Q: A tyrosine sits in a loop near the start of the target, an MBG domain-containing protein, and hydrophobic side chains of an 83-residue minibinder gather around it.

The target sequence, possibly one domain of the protein, is: MINPATYNITAYQGATYDLNMTWAIGGTAVNLTGYTAAMQVKENASSTASVLSLTNGSGITLGGTAGTIAISVSAITMGSATPGNYVYDLELNSGGQVTRLIQGGFAIQAEVTK

The starting binder is: SPGAFPLPGPYIELIFEKDPRLQIYLFIRPDAETLPVQVILDGEQIDLEATPEQVDRALELWEAGDYEALRAYLEEIREENEQ

Folding the sequences together gives this model.
């Protein structure tokens, strides 16, 4: 059984969140041409509602032959999210074959100073 | 990536390069409890194995700009790895 890699995210309400990654096998970037991607941030894995829902073209940019995956959540979008400790995963899809690359905690911290 | 870690299987490389003094490379792998971490600080390379929690703490120190605390924490992890 193959599980996704684990990486825990901390983001701040009202601030832009960016994360850039490269998927590689044996040092060679995976060609992501033709892939789609989705990332959902939820209270738990069984939740039907997401606090953040990103797709390629809307918060996720795939870099084709470079194997890059850029995550970007705008300050406005992050500002509308309720602070809390969530979970997320990132799925890539190629021709109906879904690969869950990365998962973990997704904390959204409230601003301290008001 | 310069291939600092010859990983035999799939991994995800994360690069934190927003500081000219500091680069942090995380090489996260499926089903791993720890991940290889390469830190380049002022041209010095520090290679570690860290848990997700240790990575979280290191990144918090980096975002706070507390490089002295960050260096001390990374060395603590490295010493732990060498035992």
């Amino acid at each position: 059984m193959i599980n996704p890699a684990t990486y825990n995210i901390t983001a701040y309400q009202g601030a832009t969140y960016d994360l850039n990654m490269t998927w590689a096998i044996g040092g060679t970037a995976v060609n992501l041409t033709g892939y789609t991607a989705a990332m959902q941030v939820k209270e738990n894995a069984s939740s039907t509602a997401s606090v953040l829902s990103l797709t390629n073209g809307s918060g996720i940019t795939l870099g084709g032959t470079a194997g890059t995956i850029a995550i970007s959540v705008s300050a406005i979008t992050m500002g509308s999210a309720t602070p809390g400790n969530y979970v997320y995963d990132l799925e890539l899809n190629s021709g109906g074959q879904v690969t869950r690359l990365i998962q973990g905690g997704f904390a959204i911290q409230a601003e301290v100073t008001k | 990536s310069p291939g600092a870690f010859p990983l035999p299987g799939p991994y995800i490389e994360l690069i934190f390069e927003k500081d000219p003094r500091l680069q942090i490379y995380l090489f996260i792998r499926p089903d791993a409890e720890t991940l290889p971490v390469q830190v380049i600080l002022d041209g010095e390379q520090i290679d570690l194995e860290a848990t997700p929690e240790q990575v979280d703490r290191a990144l918090e120190l980096w975002e706070a700009g507390d490089y002295e605390a960050l260096r001390a924490y990374l060395e603590e992890i490295r010493e732990e790895n060498e035992q």

How do they fit together?

A: Every structure here, and every gain, loss or lack of change, is a computed estimate rather than a measurement. That tyrosine is target Y7, contacted by binder L14, F16 and L59. The binder's first strand pairs with a target strand, with backbone hydrogen bonds from binder G9, Y11 and E13 to target G26, A24 and T22. Each candidate is made from the best design so far, the baseline, and compared with it.

Q: The first binder mutation is L26I, on the second strand, where leucine only grazes target Y7. What happens?

A: It outperforms the start in silico and becomes the baseline. I26 has no steady target contact, but binder I15 now rests against target N20, and binder K18 forms a salt bridge with target D18. Isoleucine suits strands, so it may help indirectly by settling the binder's sheet.

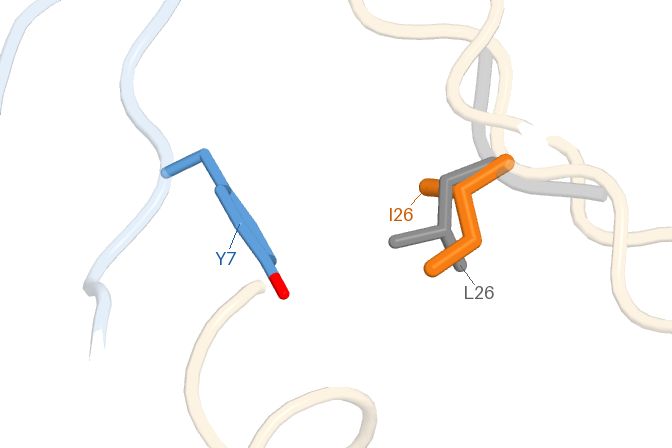
L26I is shown near target Y7, with the old side chain gray, the new one orange and the target blue. Here and below, any dashes link polar atoms that lie close in one sampled model; only those that persist from model to model count as bonds in the text.

Q: What about K18H, which replaces the loop lysine paired with target D18?

A: Predicted binding is reduced, so lysine stays. H18 makes no lasting contact with the target. Shorter and mostly uncharged, histidine is probably a poor partner for that aspartate.

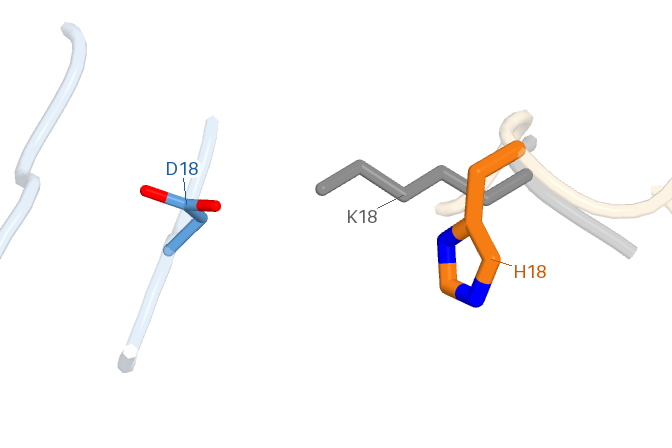
K18H is shown with target D18.

Q: On the binder's first helix, E63 brushes target Y12. How does E63N fare?

A: It is predicted to be tolerated, with no real gain, and is not kept. N63 brushes the same tyrosine, while binder I28 trades target Y7 for I102. So light a contact may depend little on charge.

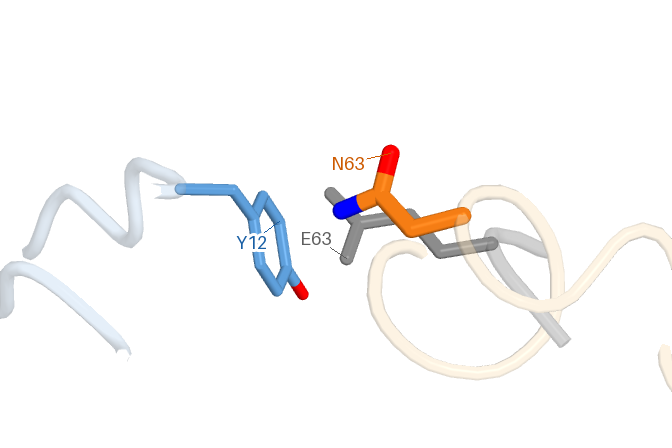
E63N appears beside target Y12.

Q: Binder L14, on the first strand, lies against target Y7 and M21, and K18 pairs with target D18. What do L14M and K18R do together?

A: The pair is computed to be unfavorable and is dropped. M14 adds target L19 and I102 to its contacts, but R18 forms no salt bridge, and binder I12 and I15 lose target W23 and N20. This candidate cannot tell us which mutation is responsible.

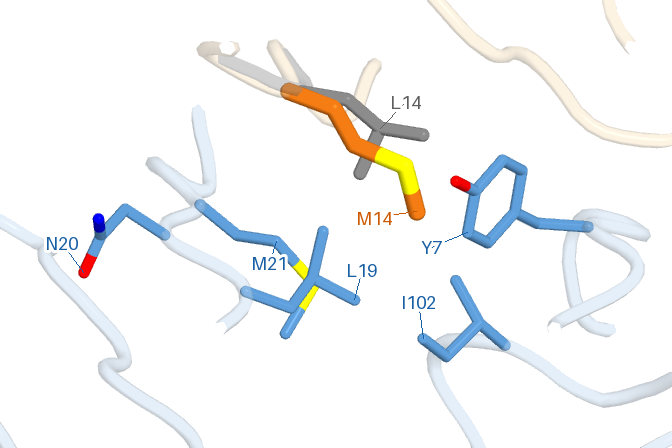
L14M is shown among target Y7, L19, N20, M21 and I102.

Q: And L14M alone, at that same spot against target Y7 and M21?

A: It also underperforms in silico, so leucine remains. M14 keeps both neighbors and reaches target L19, yet binder I15, K18 and L59 lose their contacts with target N20, D18 and Y7. The longer side chain may gain local contact by disturbing the fit around it.

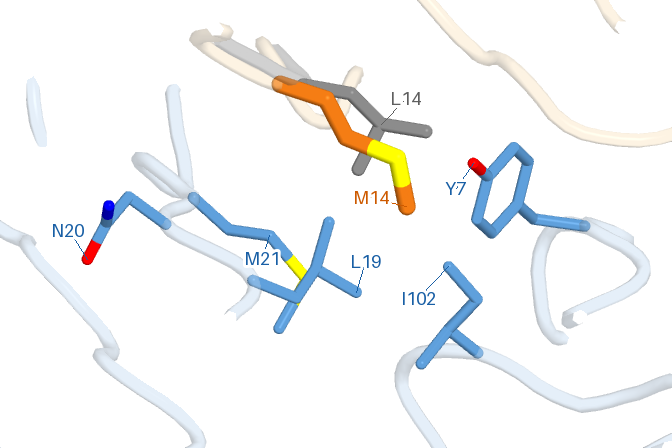
The single mutation L14M is drawn with target Y7, L19, N20, M21 and I102.

Q: What if L14N puts an amide where leucine meets target Y7 and M21?

A: That is predicted to be severely damaging and is discarded. No reliable bound arrangement emerges. Asparagine is close to leucine in size, which suggests that the cost lies in burying a polar group in a hydrophobic patch.

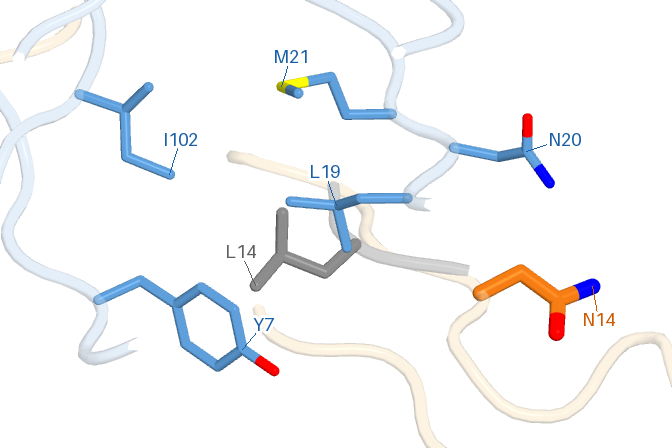
L14N is laid onto the earlier design's pose, with target Y7, L19, N20, M21 and I102.

Q: The next candidate combines Y11F, I12M and L14V on the first strand. Y11 contacts target A24 and G27, I12 meets target M21, W23 and L101, and L14 meets target Y7 and M21. What is the result?

A: The modelled interaction gets much weaker, and the baseline stands. The binder cannot be placed with confidence. All the replacements are hydrophobic, so shape probably matters along this strand too, though their effects cannot be separated.

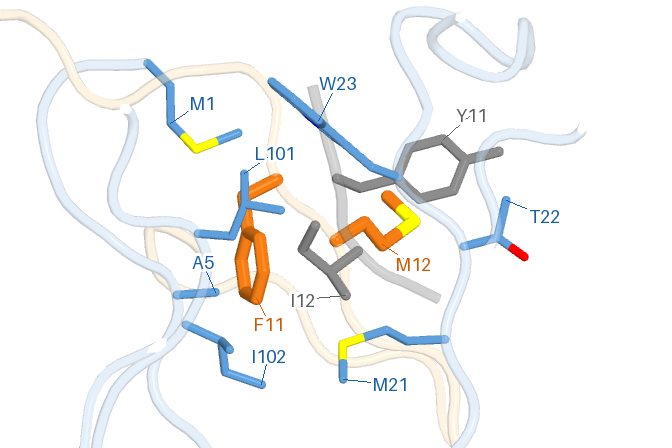
I12M and Y11F are overlaid on the earlier pose, with target M1, A5, M21, T22, W23, L101 and I102.

Q: Farther along that strand, binder F16 leans on target L19. What does F16G do?

A: Predicted binding is greatly reduced, and phenylalanine stays. There is no trustworthy complex to inspect. Glycine removes the ring and loosens the backbone, so it could cost both hydrophobic contact and strand stability.

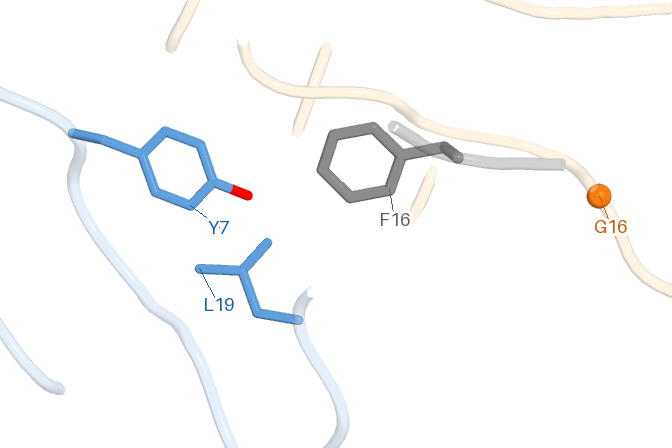
F16G is placed on the earlier pose beside target Y7 and L19.

Q: Binder G3 lies in the opening loop, with no steady target contact. How about G3N?

A: It is predicted to be advantageous and joins the baseline. The asparagine has no steady partner on the target either, so the contacts do not explain the gain.

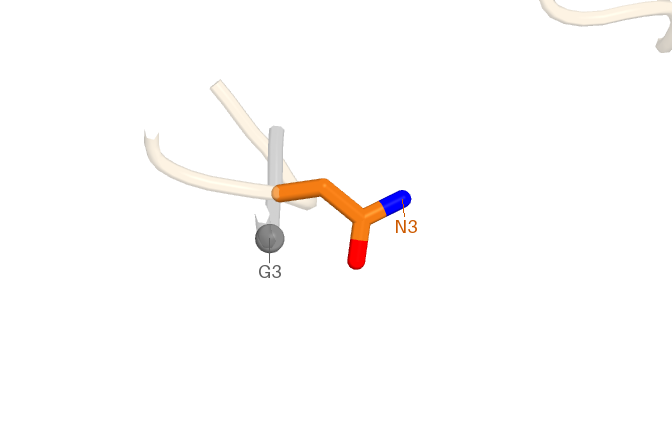
G3N is shown with no target residue close enough to draw.

Q: Binder E13 hydrogen-bonds through its backbone to target T22, and binder D31, in a loop, hydrogen-bonds to target N3. What follows from E13D with D31E?

A: The combination is computed to be highly unfavorable and is set aside. It yields no dependable pose, although both charges are preserved. Aspartate suits strands less well than glutamate, and the longer E31 might misplace its hydrogen bond, but neither mutation is isolated.

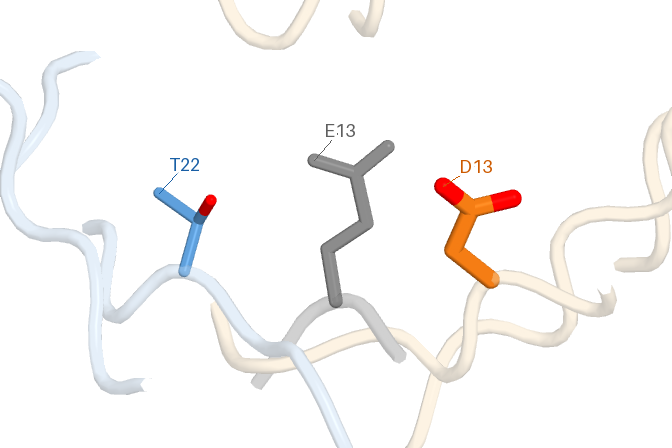
E13D is superimposed on the earlier pose next to target T22.

Q: What about I12A with L14M? In this baseline, I12 contacts target M21, W23 and L101, and L14 contacts target Y7.

A: This candidate underperforms by a wide margin in silico and is not kept. Its position on the target is uncertain. L14M alone has a milder cost on an earlier baseline, which hints that trimming I12 to a methyl group also removes useful packing.

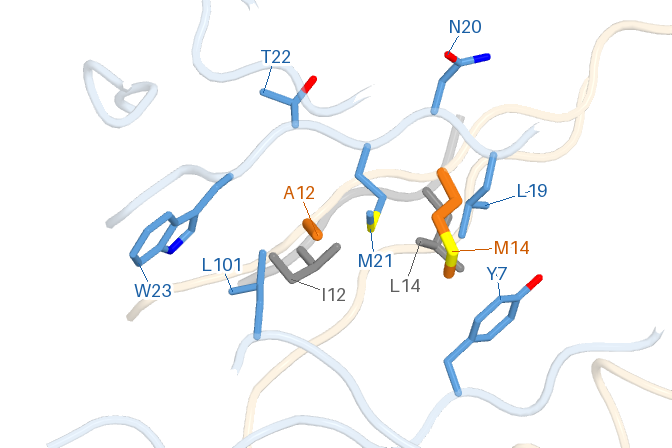
L14M and I12A are shown with target Y7, L19, N20, M21, T22, W23 and L101.

Q: Neither binder R29, in a loop, nor D56, on the first helix, steadily touches the target. How do R29Q and D56E fare?

A: Predicted binding is improved, and both are carried forward. Q29 still has no steady contact, E56 just reaches target N8, and binder I12 picks up target A5. Glutamate's extra length may help, but so might removing the arginine's charge.

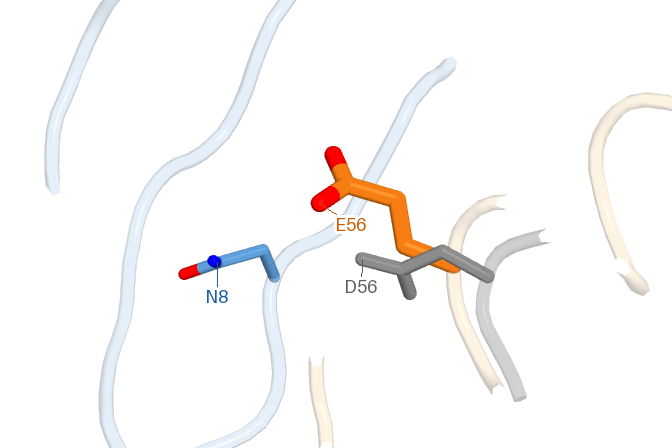
D56E is drawn with target N8.

Q: Binder P10 begins the first strand and sits against target I2. What does P10V bring?

A: The modelled interaction gets weaker, so proline stays. V10 touches both I2 and I25 of the target, and binder L7 gains a backbone hydrogen bond to target G27. Those additions do not explain the loss; perhaps proline's rigidity holds the entry to the strand in shape.

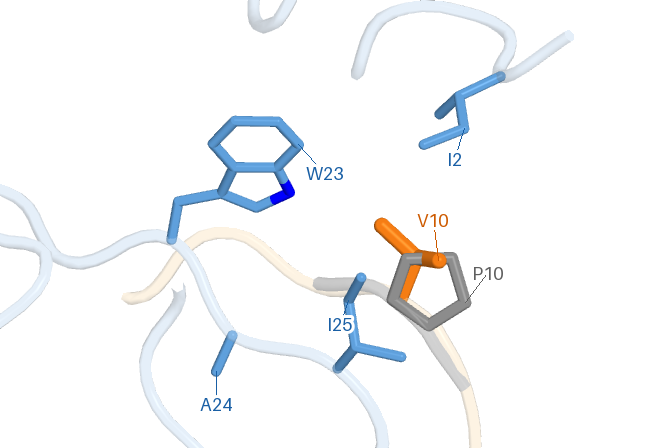
P10V appears with target I2, W23, A24 and I25.

Q: Q23H and L41E fall on the binder's second and third strands, at positions without steady target contacts. What happens there?

A: Together they are predicted to be very damaging, and neither is adopted. No convincing complex results. If L41 helps form the binder's core, a charge there could upset the fold, though Q23H may contribute.

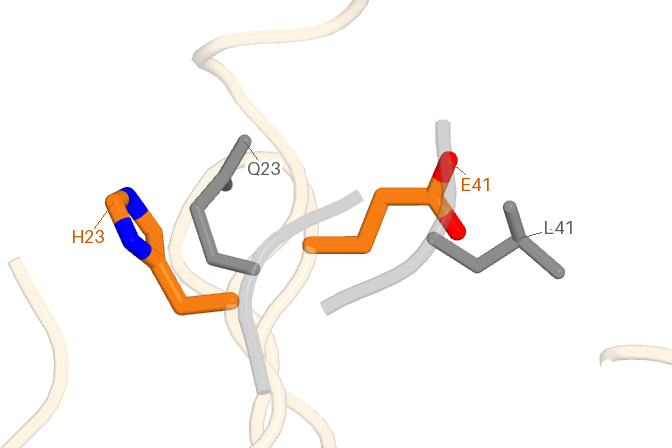
Q23H and L41E are laid onto the earlier pose, with no target residue near enough to draw.

Q: Binder P8, in a loop, skims target G26, L14 contacts target Y7, and I28, on the second strand, contacts target A5 and Y7. What about P8S, L14I and I28F?

A: The set is computed to be strongly unfavorable, leaving the baseline as it is. S8 still skims target G26 and I14 adds target L19 and M21. However, F28 and binder I12 both lose target A5, and binder I15 loses its packing and backbone hydrogen bond with target N20. The reshaped side chains may pry that end of the strand pairing open.

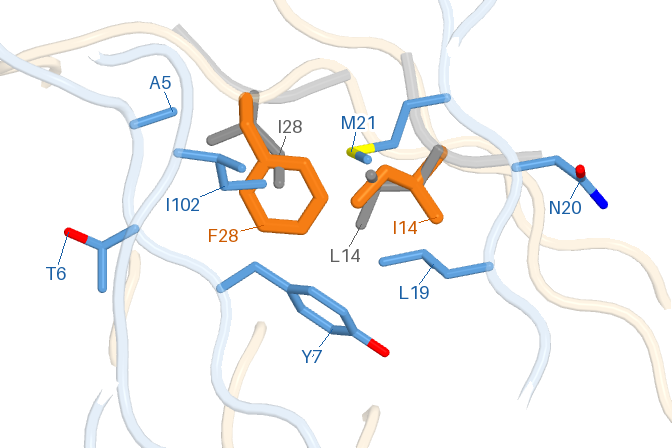
L14I and I28F are shown with target A5, T6, Y7, L19, N20, M21 and I102.

Q: Another candidate carries I28V, L35M and P52Q. I28 meets target A5 and Y7, while L35 on the third strand and P52 on the first helix have no steady target contact. How does it do?

A: It outperforms the baseline in silico and replaces it. V28 keeps only target A5, M35 makes no steady contact, and Q52 settles against target Y7 and N8. Binder L14 regains target M21, though binder I12 and L59 lose target A5 and Y7. The glutamine's reach is a plausible source of the gain, but it is not tested alone.

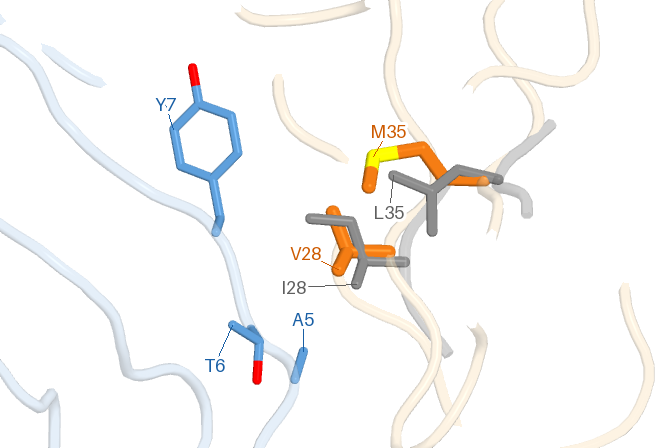
I28V and L35M are drawn with target A5, T6 and Y7.

Q: With binder V28 against target A5, and Q52 against target Y7 and N8, what do V28S and Q52Y do?

A: Predicted binding is sharply reduced, so both are dropped. The bound position is too uncertain to read. Serine may be too small and polar for position 28, or the new ring may crowd the target loop.

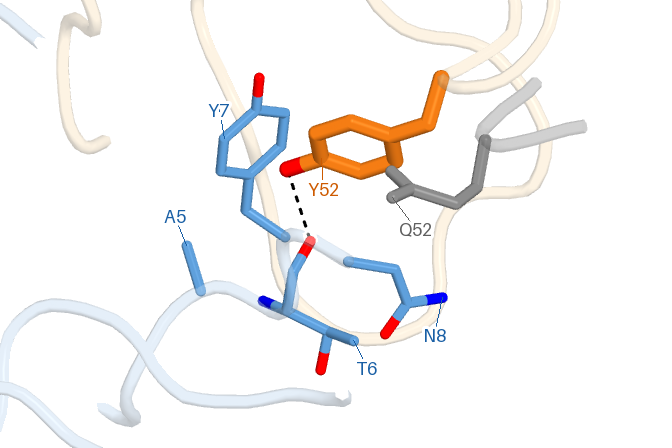
Q52Y is overlaid on the earlier pose with target A5, T6, Y7 and N8.

Q: Binder L14 contacts target Y7 and M21, and E63 now both touches and hydrogen-bonds to target Y12. What about L14Y with E63K?

A: The modelled interaction becomes far weaker, and the baseline holds. Y14 hydrogen-bonds to target Y7 in place of the old packing, and K63 loses target Y12. The binder shifts: its Y11 pairs with target T22 instead of A24, and its G9 lets go of target G26. The bulky tyrosine may force the strand out of register, although the charge reversal could share the blame.

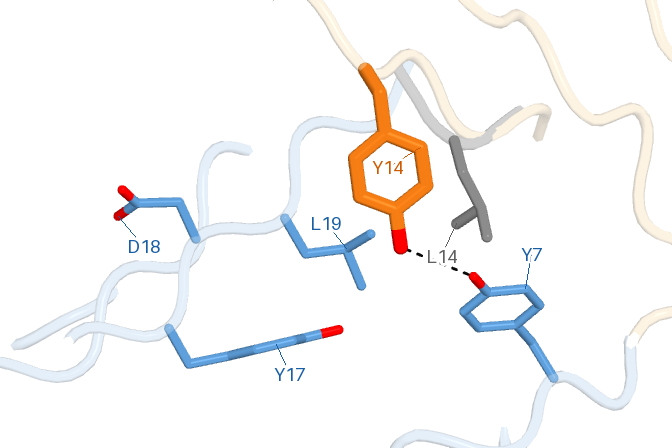
L14Y is shown with the old binder laid onto the new pose, beside target Y7, Y17, D18 and L19.

Q: Along the binder's first helix, Q52 meets target Y7 and N8, L59 lightly touches target Y7, and E63 bonds to target Y12. How do Q52I, L59V and E63W fare?

A: They underperform heavily in silico and are not kept. No credible pose is found. Losing the polar side chains may hurt, as may putting beta-branched isoleucine and valine into a helix.

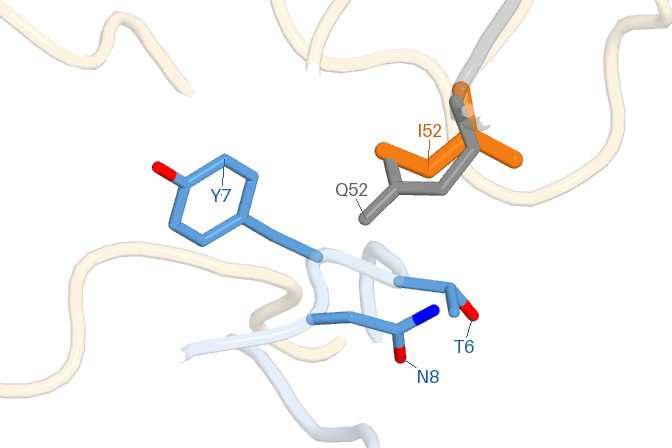
Q52I is placed on the earlier pose with target T6, Y7 and N8.

Q: Which design comes out best overall?

A: The one carrying G3N, L26I, I28V, R29Q, L35M, P52Q and D56E. Its predicted binding is greatly improved over the start, and its interface is modelled with confidence.

Its sequence is: SPNAFPLPGPYIELIFEKDPRLQIYIFVQPDAETMPVQVILDGEQIDLEATQEQVERALELWEAGDYEALRAYLEEIREENEQ

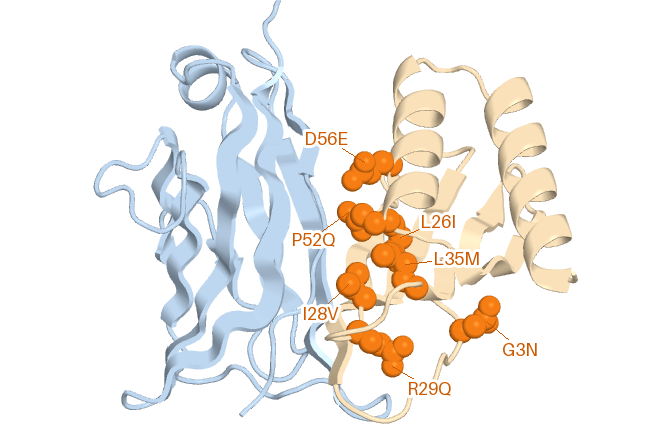
The whole final complex is shown with the target pale blue, the binder pale orange and side chains that differ from the start as orange spheres.

Q: So what does this target want from a binder?

A: The predictions favor a strand held in register, with backbone hydrogen bonds from binder G9, Y11, E13 and I15 to target G26, A24, T22 and N20. They favor particular hydrophobic shapes along it: isoleucine at 12 against target M21, W23 and L101, leucine at 14 against target Y7 and M21, and phenylalanine at 16 against target L19.

Around that strand, the favored design has a compact hydrophobic residue at 28 against target A5, and polar side chains at the rim. Binder D31 meets target N3, Q52 meets target Y7 and N8, E56 meets target N8, and E63 meets target Y12. Most of these rim choices are tested only in combination, and asparagine is tolerated at 63 on an early baseline.

The predictions argue against replacing binder L14, stripping the ring from F16, or giving up P10 or K18. They also suggest caution with mutations that might unsettle the binder's sheet or helix, and with those that add local contacts at the expense of the strand pairing.